Varying a nanobody against a Micromonospora flavin reductase

The target is a flavin reductase from Micromonospora, or possibly one domain of it: MRRPHLPLRPLWICAACARPWPCGEARVDLVRRYADDPAGLAGHLAGLLREATTDLDWICPEPPDPATIRRRFLGWSERMRHG

The binder is a nanobody with this starting sequence: EVQLVESGGGLVQPGGSLRLSCAASGRTSGINLLAWYRQAPGKGRELVAGINSRGIPRYADSVKGRFTISRDNAKNTLYLQMNSLRPEDTAVYYCVALFKVPGPDPDDDFTFYHYWGQGTLVTVSS

Folding the sequences together gives this model.
């Protein structure tokens, strides 16, 4: 049975493949799930970005770079939506 | 390498208490987070409590006010005091250590190596 590619909180790594979440498989799954609702995907990812920032700020001695974490959560979805 | 060994699990009645211990050995310097996760049968693993390198704890909402995480740096031991136990707390409890490392991709700033113990079973039943 294929394990879902969901984030293991508060680390934000993929519970199935251990890569930083969202991993490649998670990105494909999200694009499929929101195929008819691209604004909904953007809102969902923005919410997850806020949660991940809070979690990672707690774990890390220094806060993550805001531009890098924004790109990790949001940047890929623009490329997949428009190409 | 870090080895984590949990102990202190067992059978307890609702309302009872248990104290879990996790002994860490090996390369224990630089741990960013020590945490307890639990896994009930047929469910995924969920965070119970964690304590970061500055000693700041966080708890799952379901255990706030009942569970207390602490650590003894001299003994390299993590503790979870569990009070007012409920049947829904029944699970295998895992100790976890996290190390921040560079990410595998140039676009990823960092990721975590994570090490898990073998788990200790807590059963809350009358």
């Amino acid at each position: 049975m294929r394990r879902p590619h969901l984030p293991l909180r508060p680390l934000w790594i993929c519970a199935a493949c251990a890569r930083p979440w969202p991993c490649g498989e998670a990105r494909v799954d999200l694009v499929r799930r929101y195929a008819d609702d691209p604004a909904g995907l953007a809102g969902h990812l923005a919410g997850l970005l806020r949660e991940a920032t809070t979690d990672l700020d707690w774990i890390c001695p220094e806060p993550p770079d805001p531009a890098t974490i924004r790109r990790r959560f949001l940047g890929w979805s623009e490329r997949m939506r428009h190409g | 390498e870090v080895q984590l060994v949990e102990s202190g699990g067992g059978l307890v009645q609702p309302g009872g208490s248990l104290r879990l211990s996790c002994a860490a050995s090996g390369r224990t310097s630089g741990i960013n987070l020590l945490a307890w996760y639990r896994q009930a049968p047929g469910k995924g693993r969920e965070l119970v409590a964690g304590i970061n390198s500055r000693g700041i704890p966080r708890y799952a909402d379901s255990v706030k006010g009942r569970f207390t995480i602490s650590r003894d740096n001299a003994k390299n031991t993590l503790y979870l005091q569990m009070n007012s136990l409920r049947p829904e707390d029944t699970a295998v409890y895992y100790c976890v250590a996290l190390f921040k490392v560079p990410g595998p991709d140039p676009d990823d700033d960092f990721t975590f190596y994570h090490y898990w113990g073998q788990g200790t079973l807590v059963t809350v039943s009358s």

At the site, target Trp58 and Ile59 lie in a helix that meets the binder's CDR loops. CDR3 also reaches target loop residues Leu11, Ile13 and Pro20, while the framework covers target Leu8 to Pro10. Numbering runs sequentially along each chain and follows no antibody scheme. All structures and binding effects here are computed rather than measured. Each trial alters the working design, meaning the best variant so far.

Trial 1 makes the replacement p.His114Pro in CDR3. Relative to the starting design, it is predicted to favor complex formation strongly. Histidine rests against target Ile13, whereas proline meets both Ile13 and Leu11. Other CDR3 contacts shift too: binder Asp109 gains a hydrogen bond to target Thr68, and binder Phe110 trades target Leu56 and Cys60 for Ile69. Proline restricts the backbone, so it may help by shaping the loop. It enters the working design.

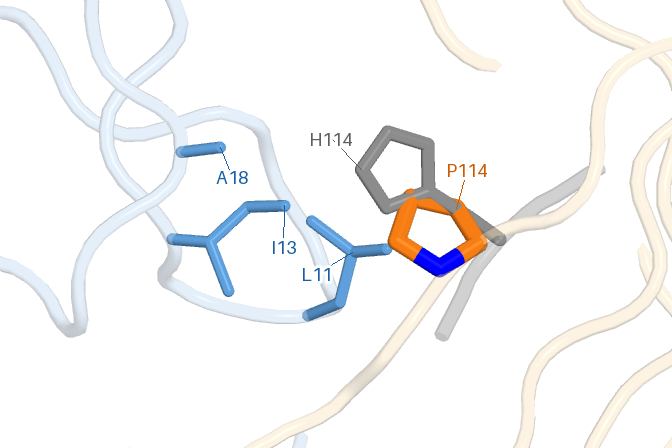
The replacement p.His114Pro, with the old side chain in gray, the new one in orange, and target Leu11, Ile13 and Ala18 in blue. Only one of the repeated predictions is pictured each time, with dashes for its possible hydrogen bonds; some don't hold up in repeat predictions, and the text doesn't count them.

When it comes to trial 2, p.Leu98Ala in CDR3, predicted binding gets better. Leucine touches target Leu11 and Ile59, while alanine keeps only Leu11. Binder Leu33 now reaches target Pro10 and Leu11, although some hydrogen bonds elsewhere disappear. A plausible reading is that the smaller side chain lets its neighbors settle against this nonpolar patch. Ala98 is carried forward.

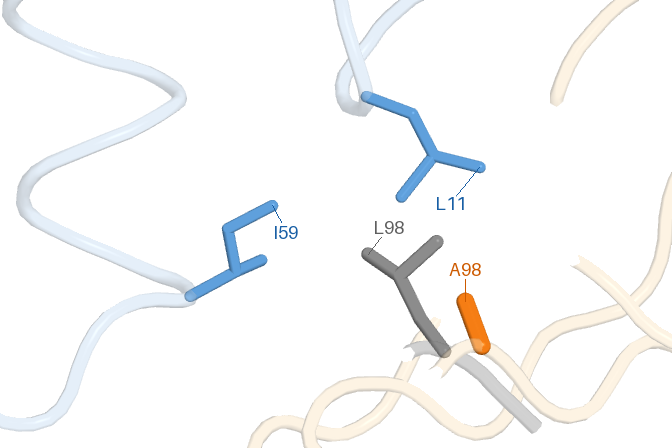
The replacement p.Leu98Ala beside target Leu11 and Ile59.

In trial 3, the CDR2 variant p.Arg58Lys is predicted to perform on par with the working design. Like arginine, lysine forms a salt bridge with target Asp55 and lies against target Trp58. Both residues carry a positive charge on a long chain, which probably makes them interchangeable here. Binder Leu33 loses touch with target Ile59 at no evident cost. Arg58 stays.

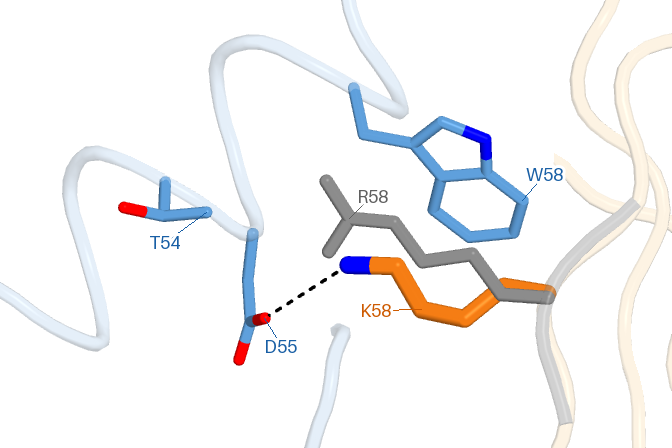
The replacement p.Arg58Lys with target Thr54, Asp55 and Trp58.

Trial 4, p.Leu34Arg in CDR1, seems to leave modelled complex formation unaffected. Neither leucine nor arginine makes a lasting contact with the target, which may be why so large a chemical change goes unnoticed at the interface. The working design keeps Leu34.

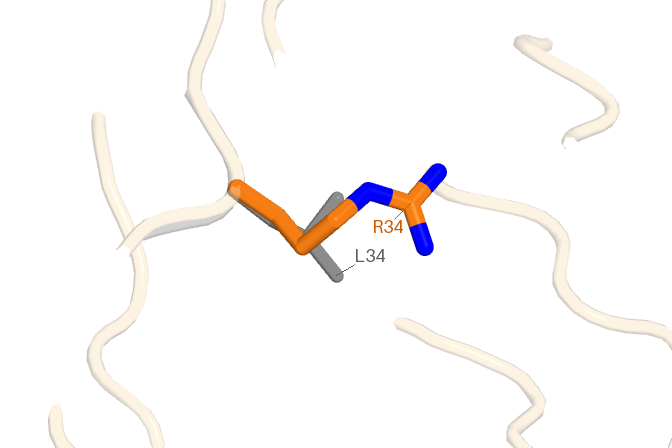
The replacement p.Leu34Arg, with no target residue near enough to be drawn.

With p.Arg58Gln in trial 5, predicted binding stays where it was. Neutral glutamine gives up the salt bridge to target Asp55 but still leans on target Trp58. Together with the lysine variant, this suggests that the charge at binder position 58 adds little, as is common for salt bridges that compete with water. The replacement is set aside.

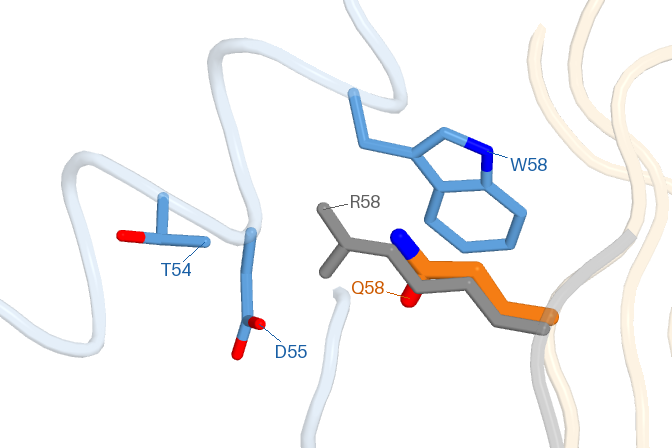
The replacement p.Arg58Gln with target Thr54, Asp55 and Trp58.

In trial 6, the CDR3 variant p.Thr111Met is computed to match the working design. Threonine only grazes target Ile13 and Pro20, and the longer methionine makes fuller contact with Pro20. Binder Arg54 also gains hydrogen bonds to the target backbone, and binder Asp107 pairs with target Arg79. These additions bring no net advantage, so Thr111 remains.

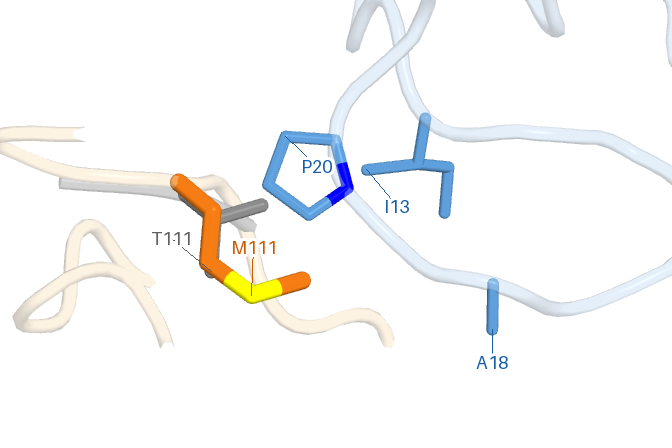
The replacement p.Thr111Met near target Ile13, Ala18 and Pro20.

Trial 7 combines p.Asp109Pro and p.Pro114His in CDR3, and the pair seems to leave predicted complex formation unchanged. Binder position 109 touches target Thr68 either way. The restored histidine meets target Leu11 and Ile13, where proline in the current working design meets only Ile13, so reaching Leu11 is unlikely to explain trial 1. The new proline might offset the loss of the old one, but this trial cannot separate their effects. Neither replacement is kept.

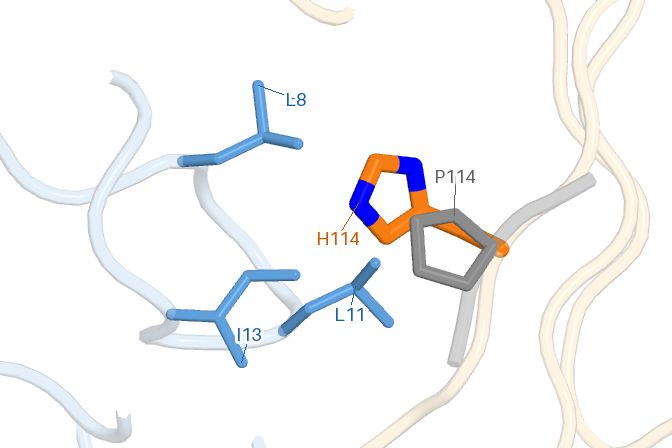
The replacement p.Pro114His with target Leu8, Leu11 and Ile13.

As for trial 8, p.Asn32Leu in CDR1, modelled binding holds level. Asparagine brushes target Ile59 and Pro61, and leucine sits more firmly against both. A nonpolar side chain looks well suited to these partners, yet the closer fit earns nothing, and the contacts do not say why. The working design is unchanged.

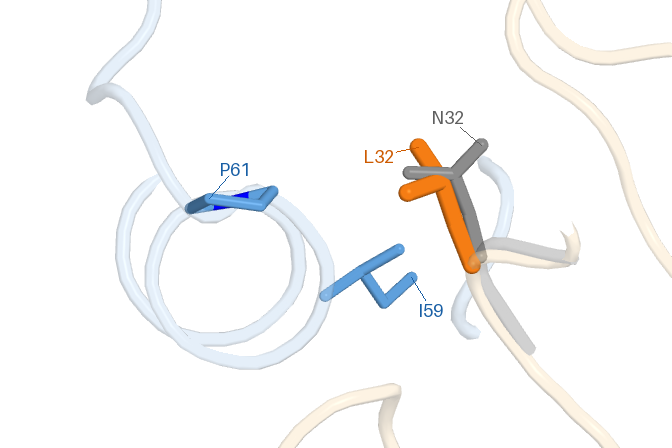
The replacement p.Asn32Leu beside target Ile59 and Pro61.

In trial 9, the p.Thr111Gly variant is expected to bind about as well as the working design. Without a side chain, this position retains only a faint contact with target Pro20, which suggests that threonine contributes little. The salt bridge from binder Arg58 to target Asp55 also lapses, again without a penalty. Glycine is not adopted.

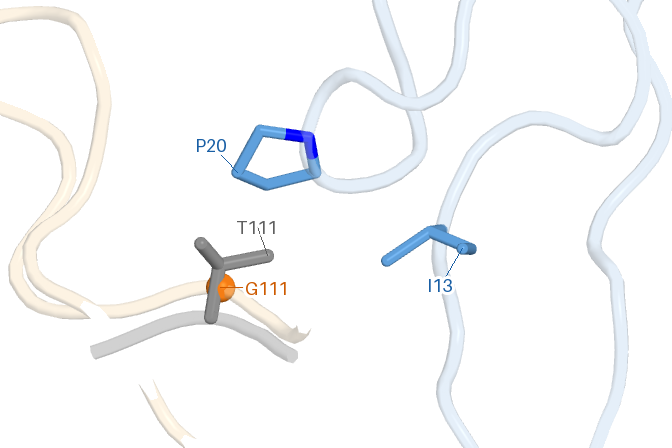
The replacement p.Thr111Gly near target Ile13 and Pro20.

Trial 10, p.Arg54Ile in CDR2, has no apparent effect on computed complex formation. Arginine here only skims target Asp57 and Trp58, and the shorter, nonpolar isoleucine makes no persistent contact. There was probably little to lose at this position in the current design. Arg54 stays.

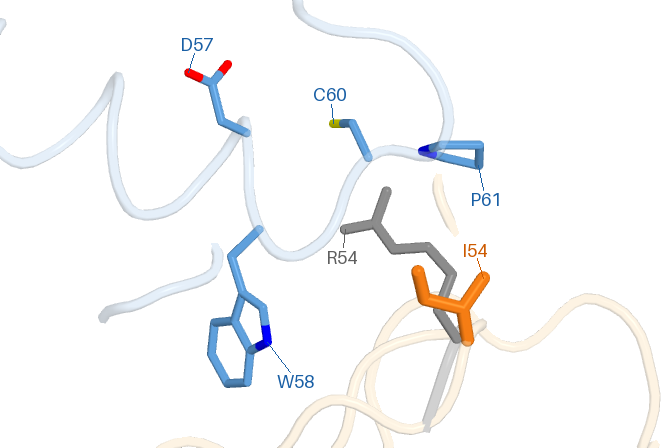
The replacement p.Arg54Ile with target Asp57, Trp58, Cys60 and Pro61.

When trial 11 joins p.Asn32Ser in CDR1 with p.Asp108Val in CDR3, predicted binding improves. Serine, like asparagine, lies at the fringe of target Ile59 and Pro61. Aspartate hardly reaches target Pro20, whereas valine nestles against Pro20 and Arg72, perhaps because it suits the proline ring and the hydrocarbon part of the arginine. Binder Arg54 gains hydrogen bonds to the backbone of target Asp57, Cys60 and Pro61, while binder Asp105 loses a salt bridge to target Arg19. The credit belongs to the pair, and both replacements are carried forward.

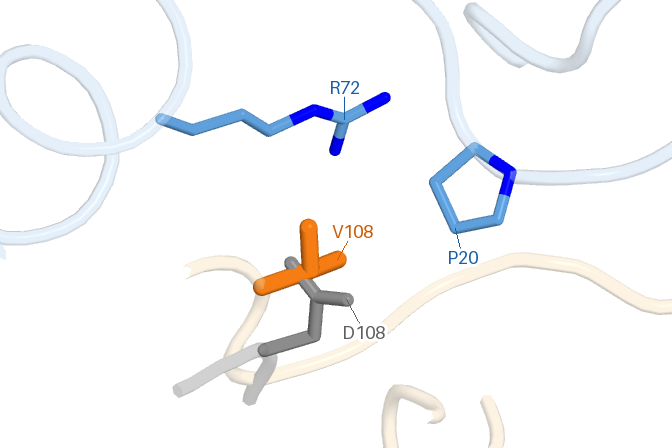
The replacement p.Asp108Val with target Pro20 and Arg72.

In trial 12, the CDR3 variant carrying p.Asp107Tyr and p.Phe112Trp is predicted to perform worse than the working design. Tyrosine exchanges aspartate's salt bridges with target Arg27 and Arg79 for a contact with Arg71. Tryptophan keeps phenylalanine's partners, target Leu11, Leu56, Ile59 and Cys60, and adds a hydrogen bond to the Leu11 backbone. However, binder Lys100 parts from target Cys60, and binder Phe110 from target Leu56. Lost charge pairing, crowding by the larger ring, or both could be responsible. Both replacements are dropped.

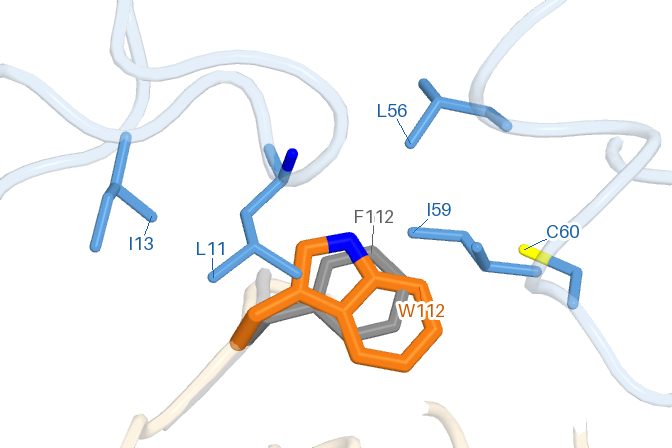
The replacement p.Phe112Trp among target Leu11, Ile13, Leu56, Ile59 and Cys60.

Trial 13 pairs p.Asn52Met in CDR2 with p.Pro104Val in CDR3, which together seem to disfavor modelled complex formation. Methionine touches target Trp58 and Ile59 but cannot reproduce asparagine's hydrogen bond to the Trp58 backbone, and binder Leu33 loses its hold on those same residues. Valine forfeits proline's contact with target Pro20. Either change could account for the decline, and the working design keeps Asn52 and Pro104.

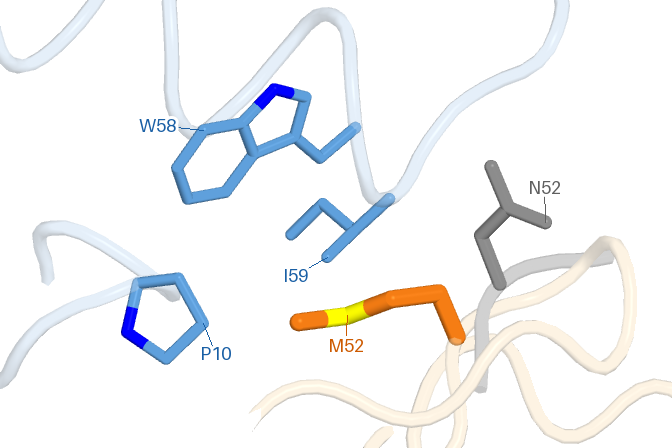
The replacement p.Asn52Met with target Pro10, Trp58 and Ile59.

With trial 14, p.Ser53Asp in CDR2, expected binding stays about the same. A glancing contact with target Pro61 gives way to an equally light one with Ile59. Neighboring binder Arg54 loses its hydrogen bonds to target Asp57, Cys60 and Pro61, while CDR3 gains polar contacts with target Asp65 and Arg71. These shifts may cancel, or each may matter little. Ser53 is retained.

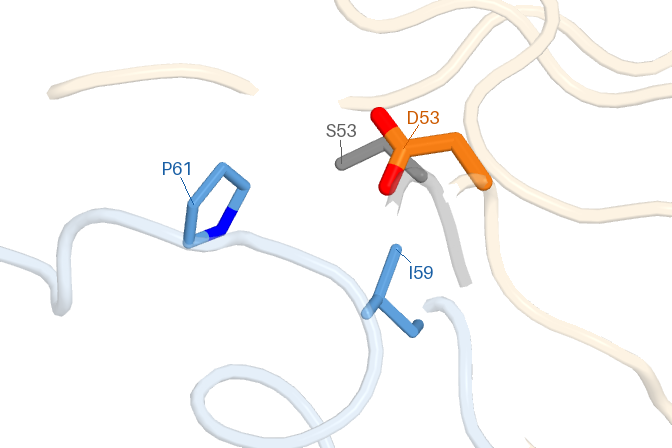
The replacement p.Ser53Asp near target Ile59 and Pro61.

In trial 15, the p.Ala98Arg variant is predicted to perform far worse than the working design. Arginine keeps the contact with target Leu11 and extends to Ile59, as leucine did, while binder Leu33 loses target Pro10. Both longer residues fare worse than alanine, which supports the idea that space is limited here. Arginine probably pays a further price for placing a charge among nonpolar side chains. Ala98 stays.

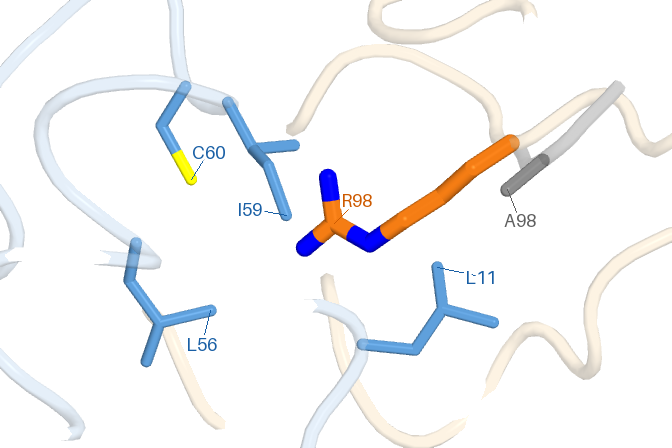
The replacement p.Ala98Arg among target Leu11, Leu56, Ile59 and Cys60.

Relative to the working design, p.Thr111Ser in trial 16 seems to leave predicted complex formation unaffected. Threonine now rests on target Pro20, and serine, a methyl group smaller, only brushes Pro20 and Ile13. With methionine and glycine also tolerated, side chain size appears to matter little at binder position 111. Threonine is kept.

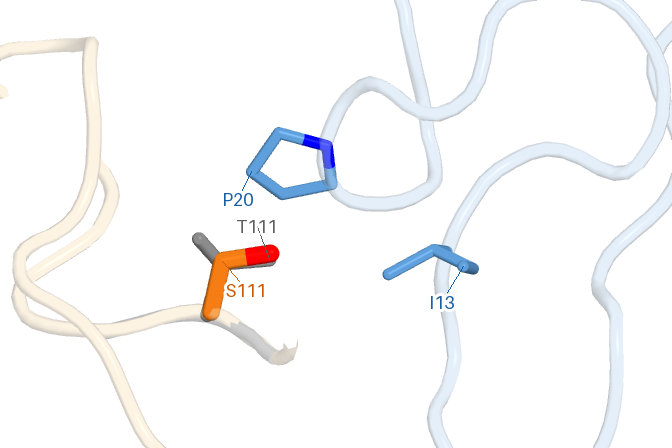
The replacement p.Thr111Ser near target Ile13 and Pro20.

When it comes to p.Ser32Ala in trial 17, computed binding stays where it was. Serine lightly touches target Ile59 and Pro61, and alanine keeps only the slight contact with Ile59, so the hydroxyl seems dispensable. Elsewhere, binder Asp107 switches a salt bridge from target Arg27 to Arg71. Ser32 remains.

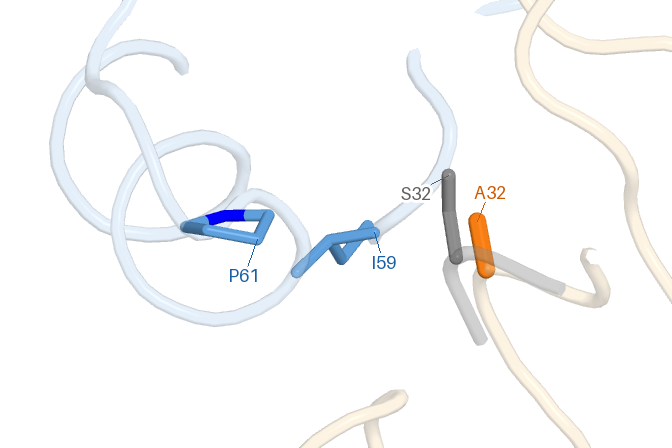
The replacement p.Ser32Ala beside target Ile59 and Pro61.

The best design overall is the one from trial 11, which carries p.Asn32Ser, p.Leu98Ala, p.Asp108Val and p.His114Pro. It is predicted to bind far better than the starting design, and its interface is modelled with confidence.

Its sequence is: EVQLVESGGGLVQPGGSLRLSCAASGRTSGISLLAWYRQAPGKGRELVAGINSRGIPRYADSVKGRFTISRDNAKNTLYLQMNSLRPEDTAVYYCVAAFKVPGPDPDVDFTFYPYWGQGTLVTVSS

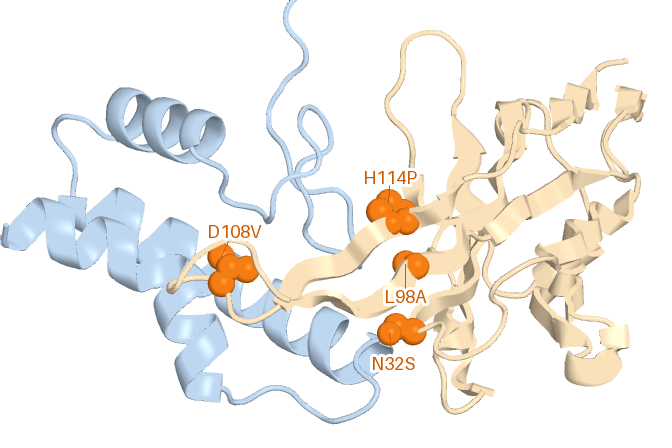
The whole final complex, with the target in pale blue, the binder in pale orange, and side chains that differ from the start as orange spheres.

Against this target, the predictions favor a binder that covers the nonpolar surface around target Leu11, Leu56, Trp58, Ile59 and Cys60 without crowding it. Binder Leu33, Phe110 and Phe112 supply much of that cover, while framework Tyr37, Leu47 and Trp116 meet target Leu8 to Pro10, although none of these binder residues is varied alone. The clearest preferences are for a small side chain, alanine, at binder position 98 and for proline at 114, next to target Ile13. Valine at binder position 108, against target Pro20 and Arg72, is favored in combination with a small residue at 32.

On the less direct evidence of paired replacements, the predictions also favor keeping the binder's hydrogen-bonding Asn52, its Pro104 against target Pro20, its acidic Asp107 near the target's arginines, and phenylalanine at 112. Binder positions 34, 53, 54, 58 and 111 tolerate the replacements tried but gain nothing from them, even where contacts are added. The main thing to avoid is bulk at binder position 98, especially bulk that carries a positive charge.